# Substitutions in an antibody Fv against an Acinetobacter Sel1 repeat-containing protein

The target was a Sel1 repeat-containing protein from Acinetobacter.

Target sequence: MNFKKATDDAEHLYSAGVITVQTQMDYRSGIQQLETAAKAGHAKAAMFLSQLYQQGFRVERDSMKAQYWENYVYQIA

Starting Fv, numbered sequentially along each chain: VH: EVKLVESGGGLVQPGGSLTLSCATSGFTFRDYEFYWVRQTPEKRLEWVAYISPGGSVKYYSDAVKGRFTISRDNAKNTLFLQMSRLKSEDTAVYYCARDPLWILDYWGQGTSVTVSS VL: DVVMTQTPLSLPVSLGDQASISCRSSQSLQFFFLSNFFHWYLQKPGQSPKLLIYKISNRASGVPDRFSGSGSGTDFTLKISRVEAEDLGVYFCSQPINHYSVTFGGGTKLEIK

All structures and binding effects here were computed rather than measured, and they may be mistaken.

## CDR-L1 and CDR-H2

The first step was light-chain p.Phe32Gly, at a CDR-L1 residue that only grazed target Gln55. The substitution was predicted to be neutral, and the starting design remained the current lead. Glycine kept the same marginal contact, while heavy-chain Ser56 lost its hydrogen bond to target Asp8. Since a whole ring could go with little consequence, it was probably contributing little.

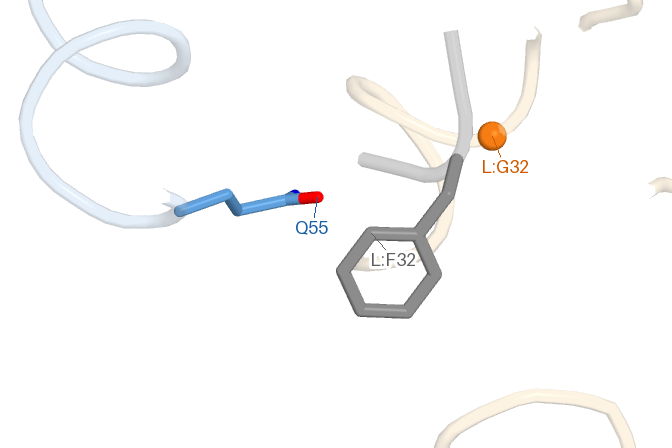
Light-chain p.Phe32Gly beside target Gln55, with the old side chain in gray, the new one in orange and target residues in blue. In every panel, a dashed line is a polar contact in that particular model; some don't hold up in repeat predictions, and the text doesn't count them.

Heavy-chain p.Ser56Val replaced a CDR-H2 serine that hydrogen-bonded to target Asp8 and Glu11 and rested against Asp8. The modelled interaction stayed about the same, so the substitution was not kept. Valine lay against target Asp8, Glu11 and His12, and heavy-chain Leu101 picked up target Phe3. The added packing may have offset the missing hydroxyl.

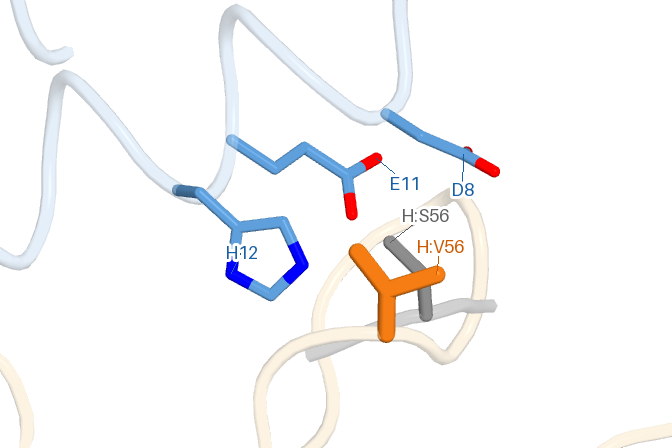
Heavy-chain p.Ser56Val with target Asp8, Glu11 and His12.

In the same loop, heavy-chain p.Ser52Gly removed a side chain that touched and hydrogen-bonded to target Glu11. This too was predicted to be neutral and was set aside. Glycine hardly reached Glu11, and heavy-chain Ser56 also lost its bond to that residue. Those serine hydrogen bonds appeared dispensable, perhaps because the rest of the loop still held the glutamate.

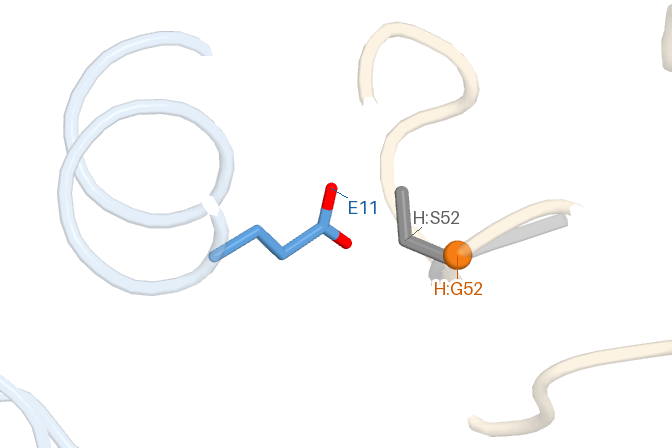
Heavy-chain p.Ser52Gly with target Glu11.

## CDR-H3 beside target Lys44 and Met47

Heavy-chain Trp102 sat against target Lys44, Met47 and Phe48, and the next step was p.Trp102Arg. The modelled interaction got weaker, leaving the current lead in place. No reliable pose emerged, so the arginine's contacts could not be read. A likely explanation was that a flexible cation made a poor replacement for a broad ring on a largely nonpolar patch, especially beside a lysine.

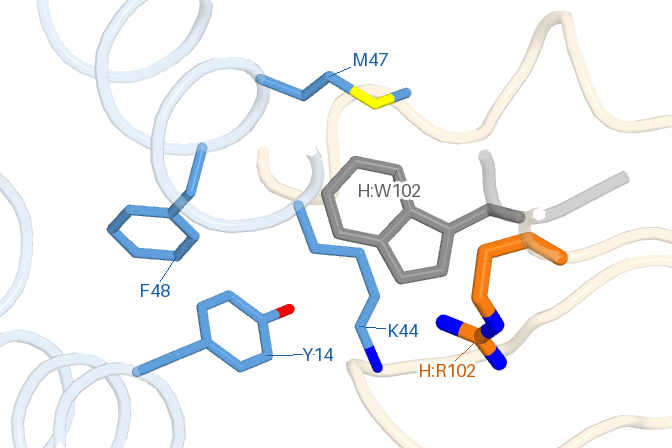
Heavy-chain p.Trp102Arg with target Tyr14, Lys44, Met47 and Phe48.

Heavy-chain p.Trp102Asp put the opposite charge in place of the same ring over target Lys44, Met47 and Phe48. It was predicted to be strongly deleterious and was discarded. Again the pose was too uncertain to interpret. An acid might in principle have paired with Lys44, but aspartate is short and costly to remove from water. With both charges faring poorly, the position seemed to need a large nonpolar surface.

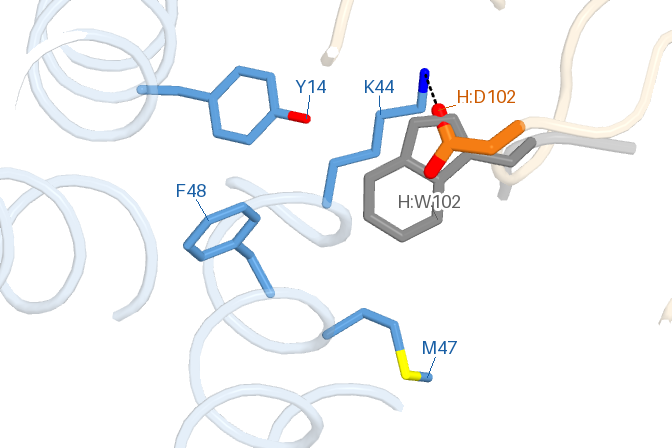
Heavy-chain p.Trp102Asp with target Tyr14, Lys44, Met47 and Phe48.

Next door, heavy-chain p.Leu101Gly took away a leucine nestled against target Ala43, Lys44 and Met47. The prediction was deleterious, and the leucine stayed. This variant also lacked a dependable pose. Glycine would have left that helical surface uncovered and may have loosened the loop carrying heavy-chain Trp102.

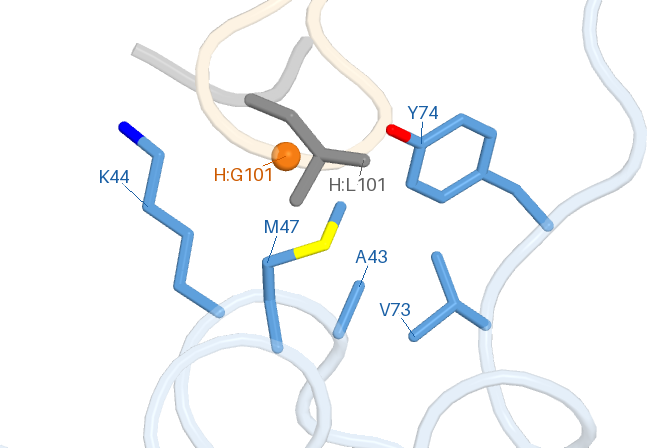
Heavy-chain p.Leu101Gly with target Ala43, Lys44, Met47, Val73 and Tyr74.

## CDR-H2 around target Glu11

Heavy-chain p.Ser52Thr added a methyl group to the serine that touched and hydrogen-bonded to target Glu11. The modelled interaction was essentially unchanged, and so was the current lead. Threonine preserved both kinds of contact, although heavy-chain Ser56 lost its bond to target Asp8. There was apparently room for the methyl but no clear reward for it.

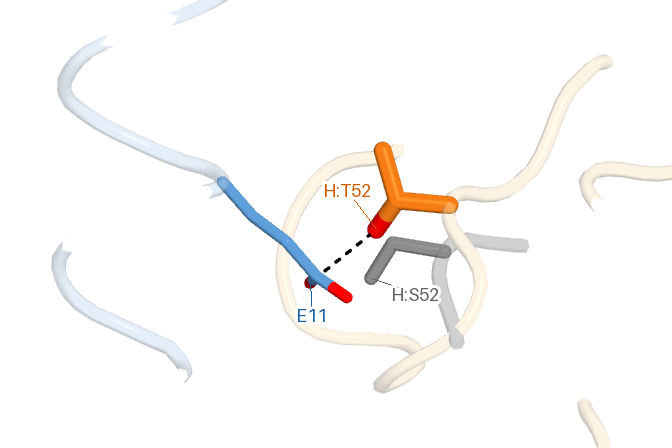
Heavy-chain p.Ser52Thr with target Glu11.

Heavy-chain p.Pro53His changed the adjacent proline, which simply leaned on target Glu11. The substitution was predicted to be beneficial, and this design became the current lead. Histidine formed a hydrogen bond to Glu11, while light-chain Phe33 traded contact with target Gln51 for Gln22. Proline has no hydrogen-bond donor, so giving the carboxylate a polar partner here was the likely source of the gain.

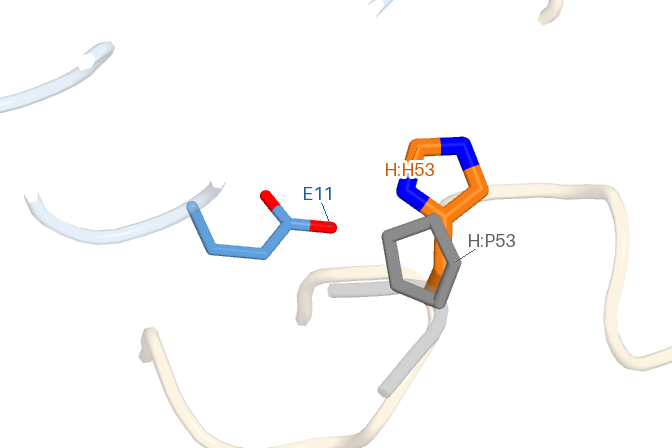
Heavy-chain p.Pro53His with target Glu11.

## The light-chain loops

In CDR-L3, light-chain p.His99Phe replaced a histidine lying on target Tyr14, Val18 and Ile19. The modelled interaction became weaker, so histidine was retained. Phenylalanine covered those residues and also target Ser15, but heavy-chain Tyr59 lost its hydrogen bond to Ser15. Although the patch looked hydrophobic, a larger, wholly nonpolar ring may have crowded the serine and disturbed its polar pairing.

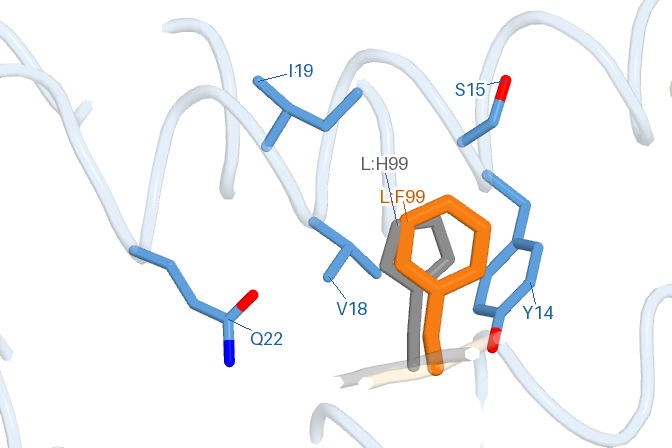
Light-chain p.His99Phe with target Tyr14, Ser15, Val18, Ile19 and Gln22.

Light-chain p.Leu29Phe altered a CDR-L1 residue that had no consistent contact with the target. Its predicted effect was neutral, and it was not carried forward. Phenylalanine made no lasting contact either, so the extra bulk presumably had nothing on the target to engage.

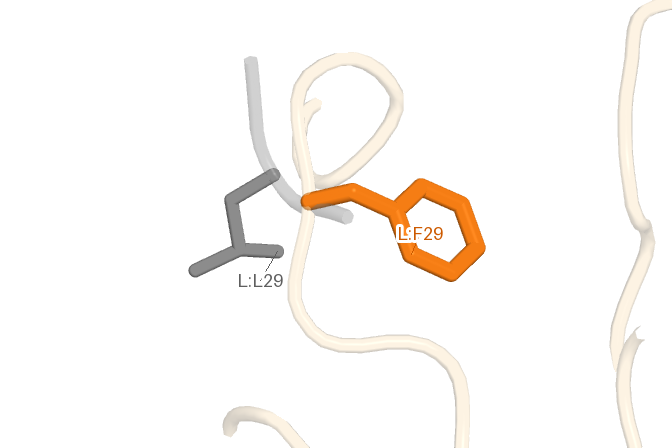
Light-chain p.Leu29Phe, with no target residue near enough to be drawn.

Further along that loop came light-chain p.Leu34Trp, where leucine only brushed target Gln51 and Gln55. The modelled interaction got stronger, and the tryptophan joined heavy-chain His53 in the current lead. Its indole lay against target Gln22 and Phe48 and hydrogen-bonded to Gln22. A large ring with an NH donor plausibly suited this pairing of an aromatic and an amide. Elsewhere, heavy-chain Trp102 gained a hydrogen bond to target Tyr14, and light-chain His99 settled against target Ser15. Light-chain Phe33 regained target Gln51 but gave up Gln22, Leu52 and Phe57.

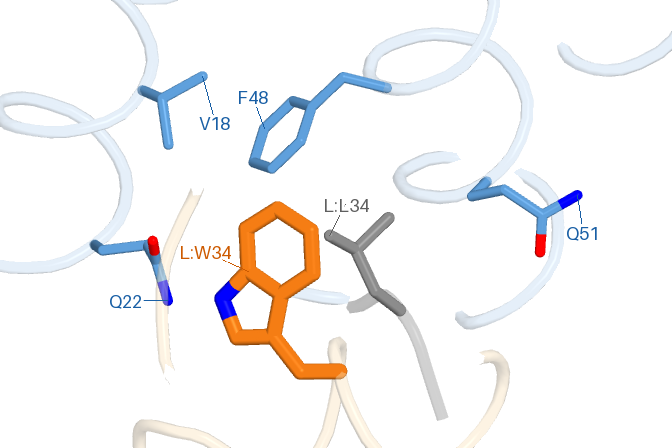
Light-chain p.Leu34Trp with target Val18, Gln22, Phe48 and Gln51.

Light-chain p.Asn36His changed another residue in glancing contact with target Gln51 and Gln55. It was predicted to be neutral, and the current lead kept its asparagine. Histidine touched and hydrogen-bonded to Gln55, and light-chain Phe33 recovered target Leu52 and Phe57. The contacts did not explain why these additions brought no predicted benefit.

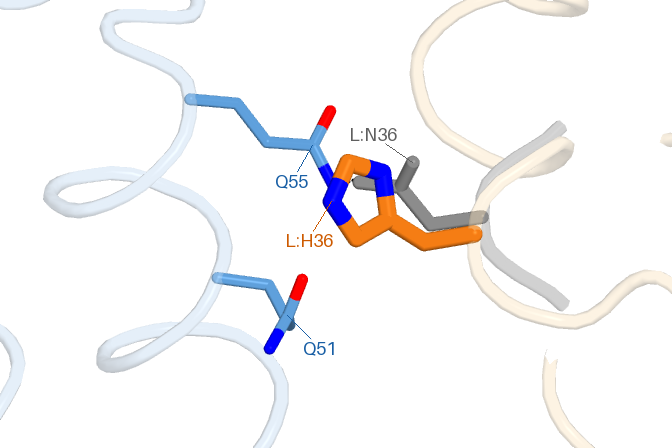
Light-chain p.Asn36His with target Gln51 and Gln55.

## Heavy-chain charges and polar contacts, and CDR-L1

Heavy-chain p.Asp99Gly removed a CDR-H3 aspartate that formed a salt bridge with target Lys44. The modelled interaction became much weaker, and the substitution was rejected. Glycine had no stable target contact. On the heavy chain, Glu33 stopped packing against target Lys44, His53 lost a hydrogen bond to target Glu11, and Trp102 lost its bond to target Tyr14. Heavy-chain Asp31 now formed a salt bridge with target Lys5, and heavy-chain Tyr50 bonded to target Glu11. The Fv seemed to have shifted without its anchor, and the new contacts did not compensate.

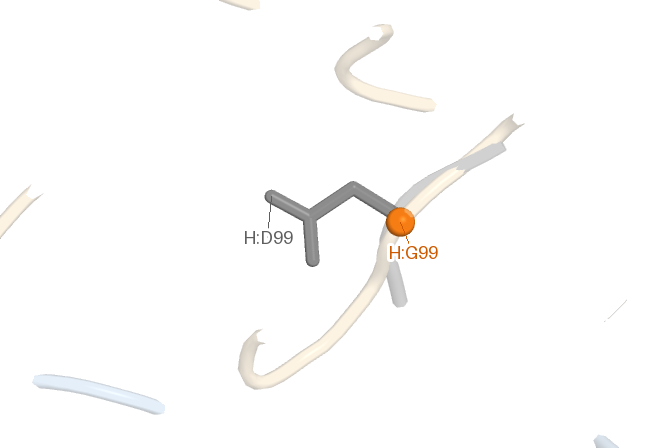
Heavy-chain p.Asp99Gly, with the old binder laid onto the new pose and no target residue near enough to be drawn.

Heavy-chain p.Asp99Ser put a small, uncharged polar group in place of the same salt bridge to target Lys44. The prediction was strongly deleterious here as well, and aspartate stayed. Serine found no steady partner on the target. Heavy-chain Leu101 came off target Met47, heavy-chain Trp102 came off target Phe48, and light-chain Trp34 lost its bond to target Gln22, though light-chain Phe31 gained target Phe57. Because serine fared poorly too, the missing carboxylate was a likelier cause than glycine's flexibility.

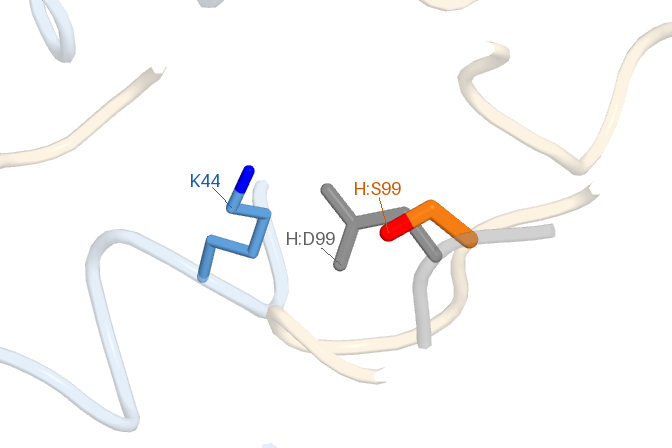
Heavy-chain p.Asp99Ser with target Lys44.

Light-chain p.Trp34Asn revisited the tryptophan that covered target Gln22 and Phe48 and hydrogen-bonded to Gln22. The change was predicted to be deleterious, so the current lead was unaltered. Asparagine rested against target Gln55 instead, and heavy-chain Ser56 lost its contacts with target Asp8. Neither leucine nor asparagine had engaged Gln22 and Phe48 as the indole did, suggesting that reach and ring surface mattered here.

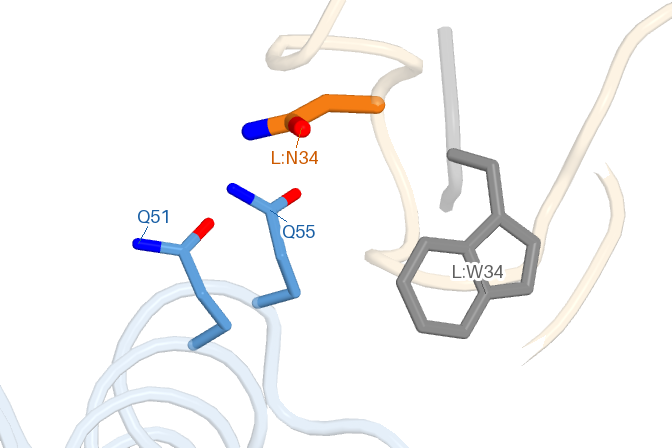
Light-chain p.Trp34Asn with target Gln51 and Gln55, the old binder laid onto the new pose.

In CDR-H1, heavy-chain p.Glu33Asp shortened an acid that lay against target Lys44 and formed a salt bridge with it. The modelled interaction strengthened, making this the current lead. Aspartate kept the salt bridge without the packing. Heavy-chain His53 gained contact with target His42, while heavy-chain Ser56 added a backbone hydrogen bond to target Glu11 and contact with His12 but lost its bond to Asp8. The shorter acid may have let CDR-H2 sit more snugly while still pairing with the lysine.

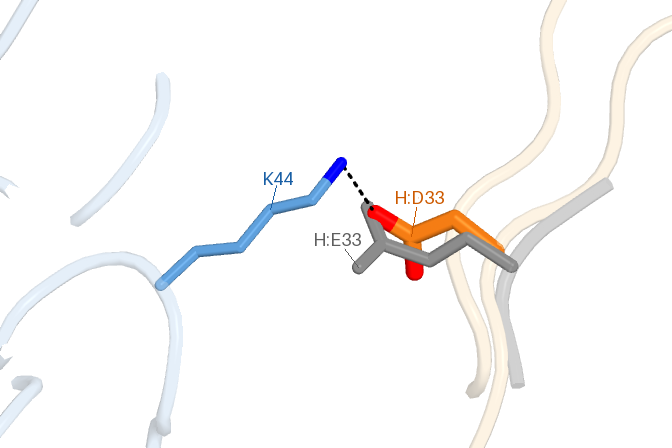
Heavy-chain p.Glu33Asp with target Lys44.

Heavy-chain p.Ser52His placed a ring where serine touched and hydrogen-bonded to target Glu11. It was predicted to be highly deleterious and was dropped. The new histidine bonded to Glu11 and pressed against it and target Thr7, and heavy-chain Ser56 regained its bond to target Asp8. However, heavy-chain His53 lost both its hydrogen bonding and its packing with Glu11. Glycine and threonine had been tolerated, albeit before His53 was present, so the bulkier ring probably pushed its neighbor away.

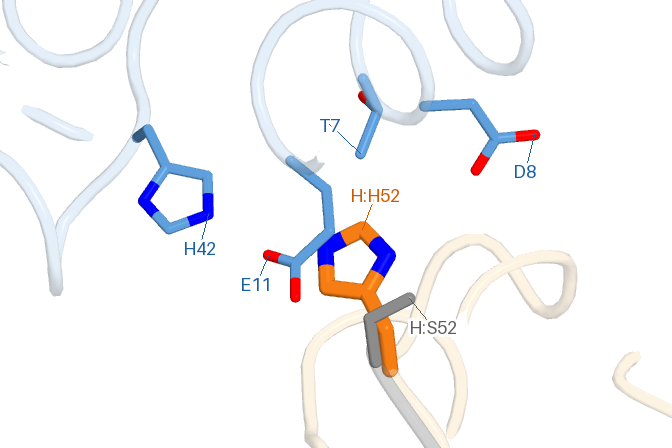
Heavy-chain p.Ser52His with target Thr7, Asp8, Glu11 and His42.

Light-chain p.Phe37Pro replaced a CDR-L1 ring that leaned on target Gln51. The modelled interaction weakened, and phenylalanine was kept. Proline had no persistent target contact, and light-chain Trp34 moved its packing from target Gln22 to Gln51. Losing the ring, or constraining the backbone, may have reshaped the loop that positioned the tryptophan.

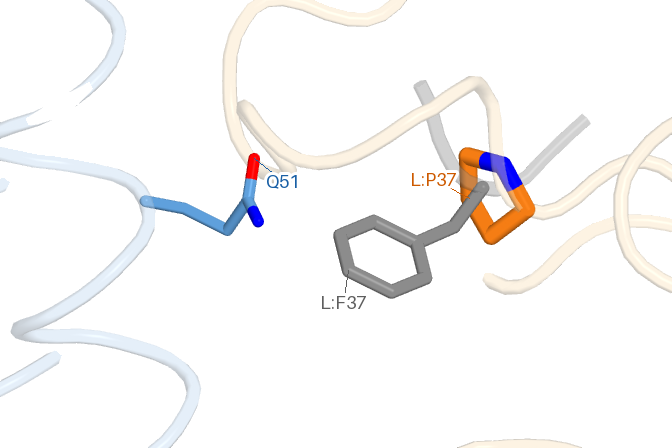
Light-chain p.Phe37Pro with target Gln51.

## The resulting Fv and the target's preferences

The best design overall carried heavy-chain p.Glu33Asp and p.Pro53His together with light-chain p.Leu34Trp. Its modelled interaction was much stronger than that of the starting design, and its interface was predicted with confidence.

Final Fv: VH: EVKLVESGGGLVQPGGSLTLSCATSGFTFRDYDFYWVRQTPEKRLEWVAYISHGGSVKYYSDAVKGRFTISRDNAKNTLFLQMSRLKSEDTAVYYCARDPLWILDYWGQGTSVTVSS VL: DVVMTQTPLSLPVSLGDQASISCRSSQSLQFFFWSNFFHWYLQKPGQSPKLLIYKISNRASGVPDRFSGSGSGTDFTLKISRVEAEDLGVYFCSQPINHYSVTFGGGTKLEIK

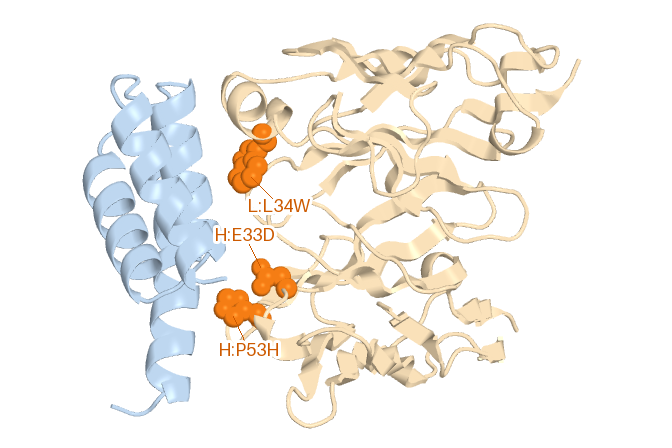
The whole final complex, with the target in pale blue, the binder in pale orange and the side chains that differ from the start as orange spheres.

Around target Lys44, the predictions favored acids at heavy-chain positions 33 and 99, with aspartate preferred over glutamate at 33. Beside them, they favored large nonpolar side chains: heavy-chain Leu101 on target Ala43, Lys44 and Met47, and heavy-chain Trp102 across target Tyr14, Lys44, Met47 and Phe48. At target Glu11, they favored a hydrogen-bonding histidine at heavy-chain 53 with a small neighbor at 52.

On the light chain, the predictions favored tryptophan at 34 to span target Gln22 and Phe48, phenylalanine at 37 against target Gln51, and the polar ring of His99 near target Ser15. Light-chain Phe33 also covered a broad stretch from target Phe48 to Phe57, but it was never varied. The substitutions tried at light-chain 29, 32 and 36 and heavy-chain 56 made little predicted difference.

The changes to avoid, according to the predictions, were above all removing the acid at heavy-chain 99, putting a charge (especially aspartate) at heavy-chain 102, and crowding heavy-chain 52. Glycine at heavy-chain 101 was also disfavored, as were asparagine at light-chain 34, proline at light-chain 37 and phenylalanine at light-chain 99.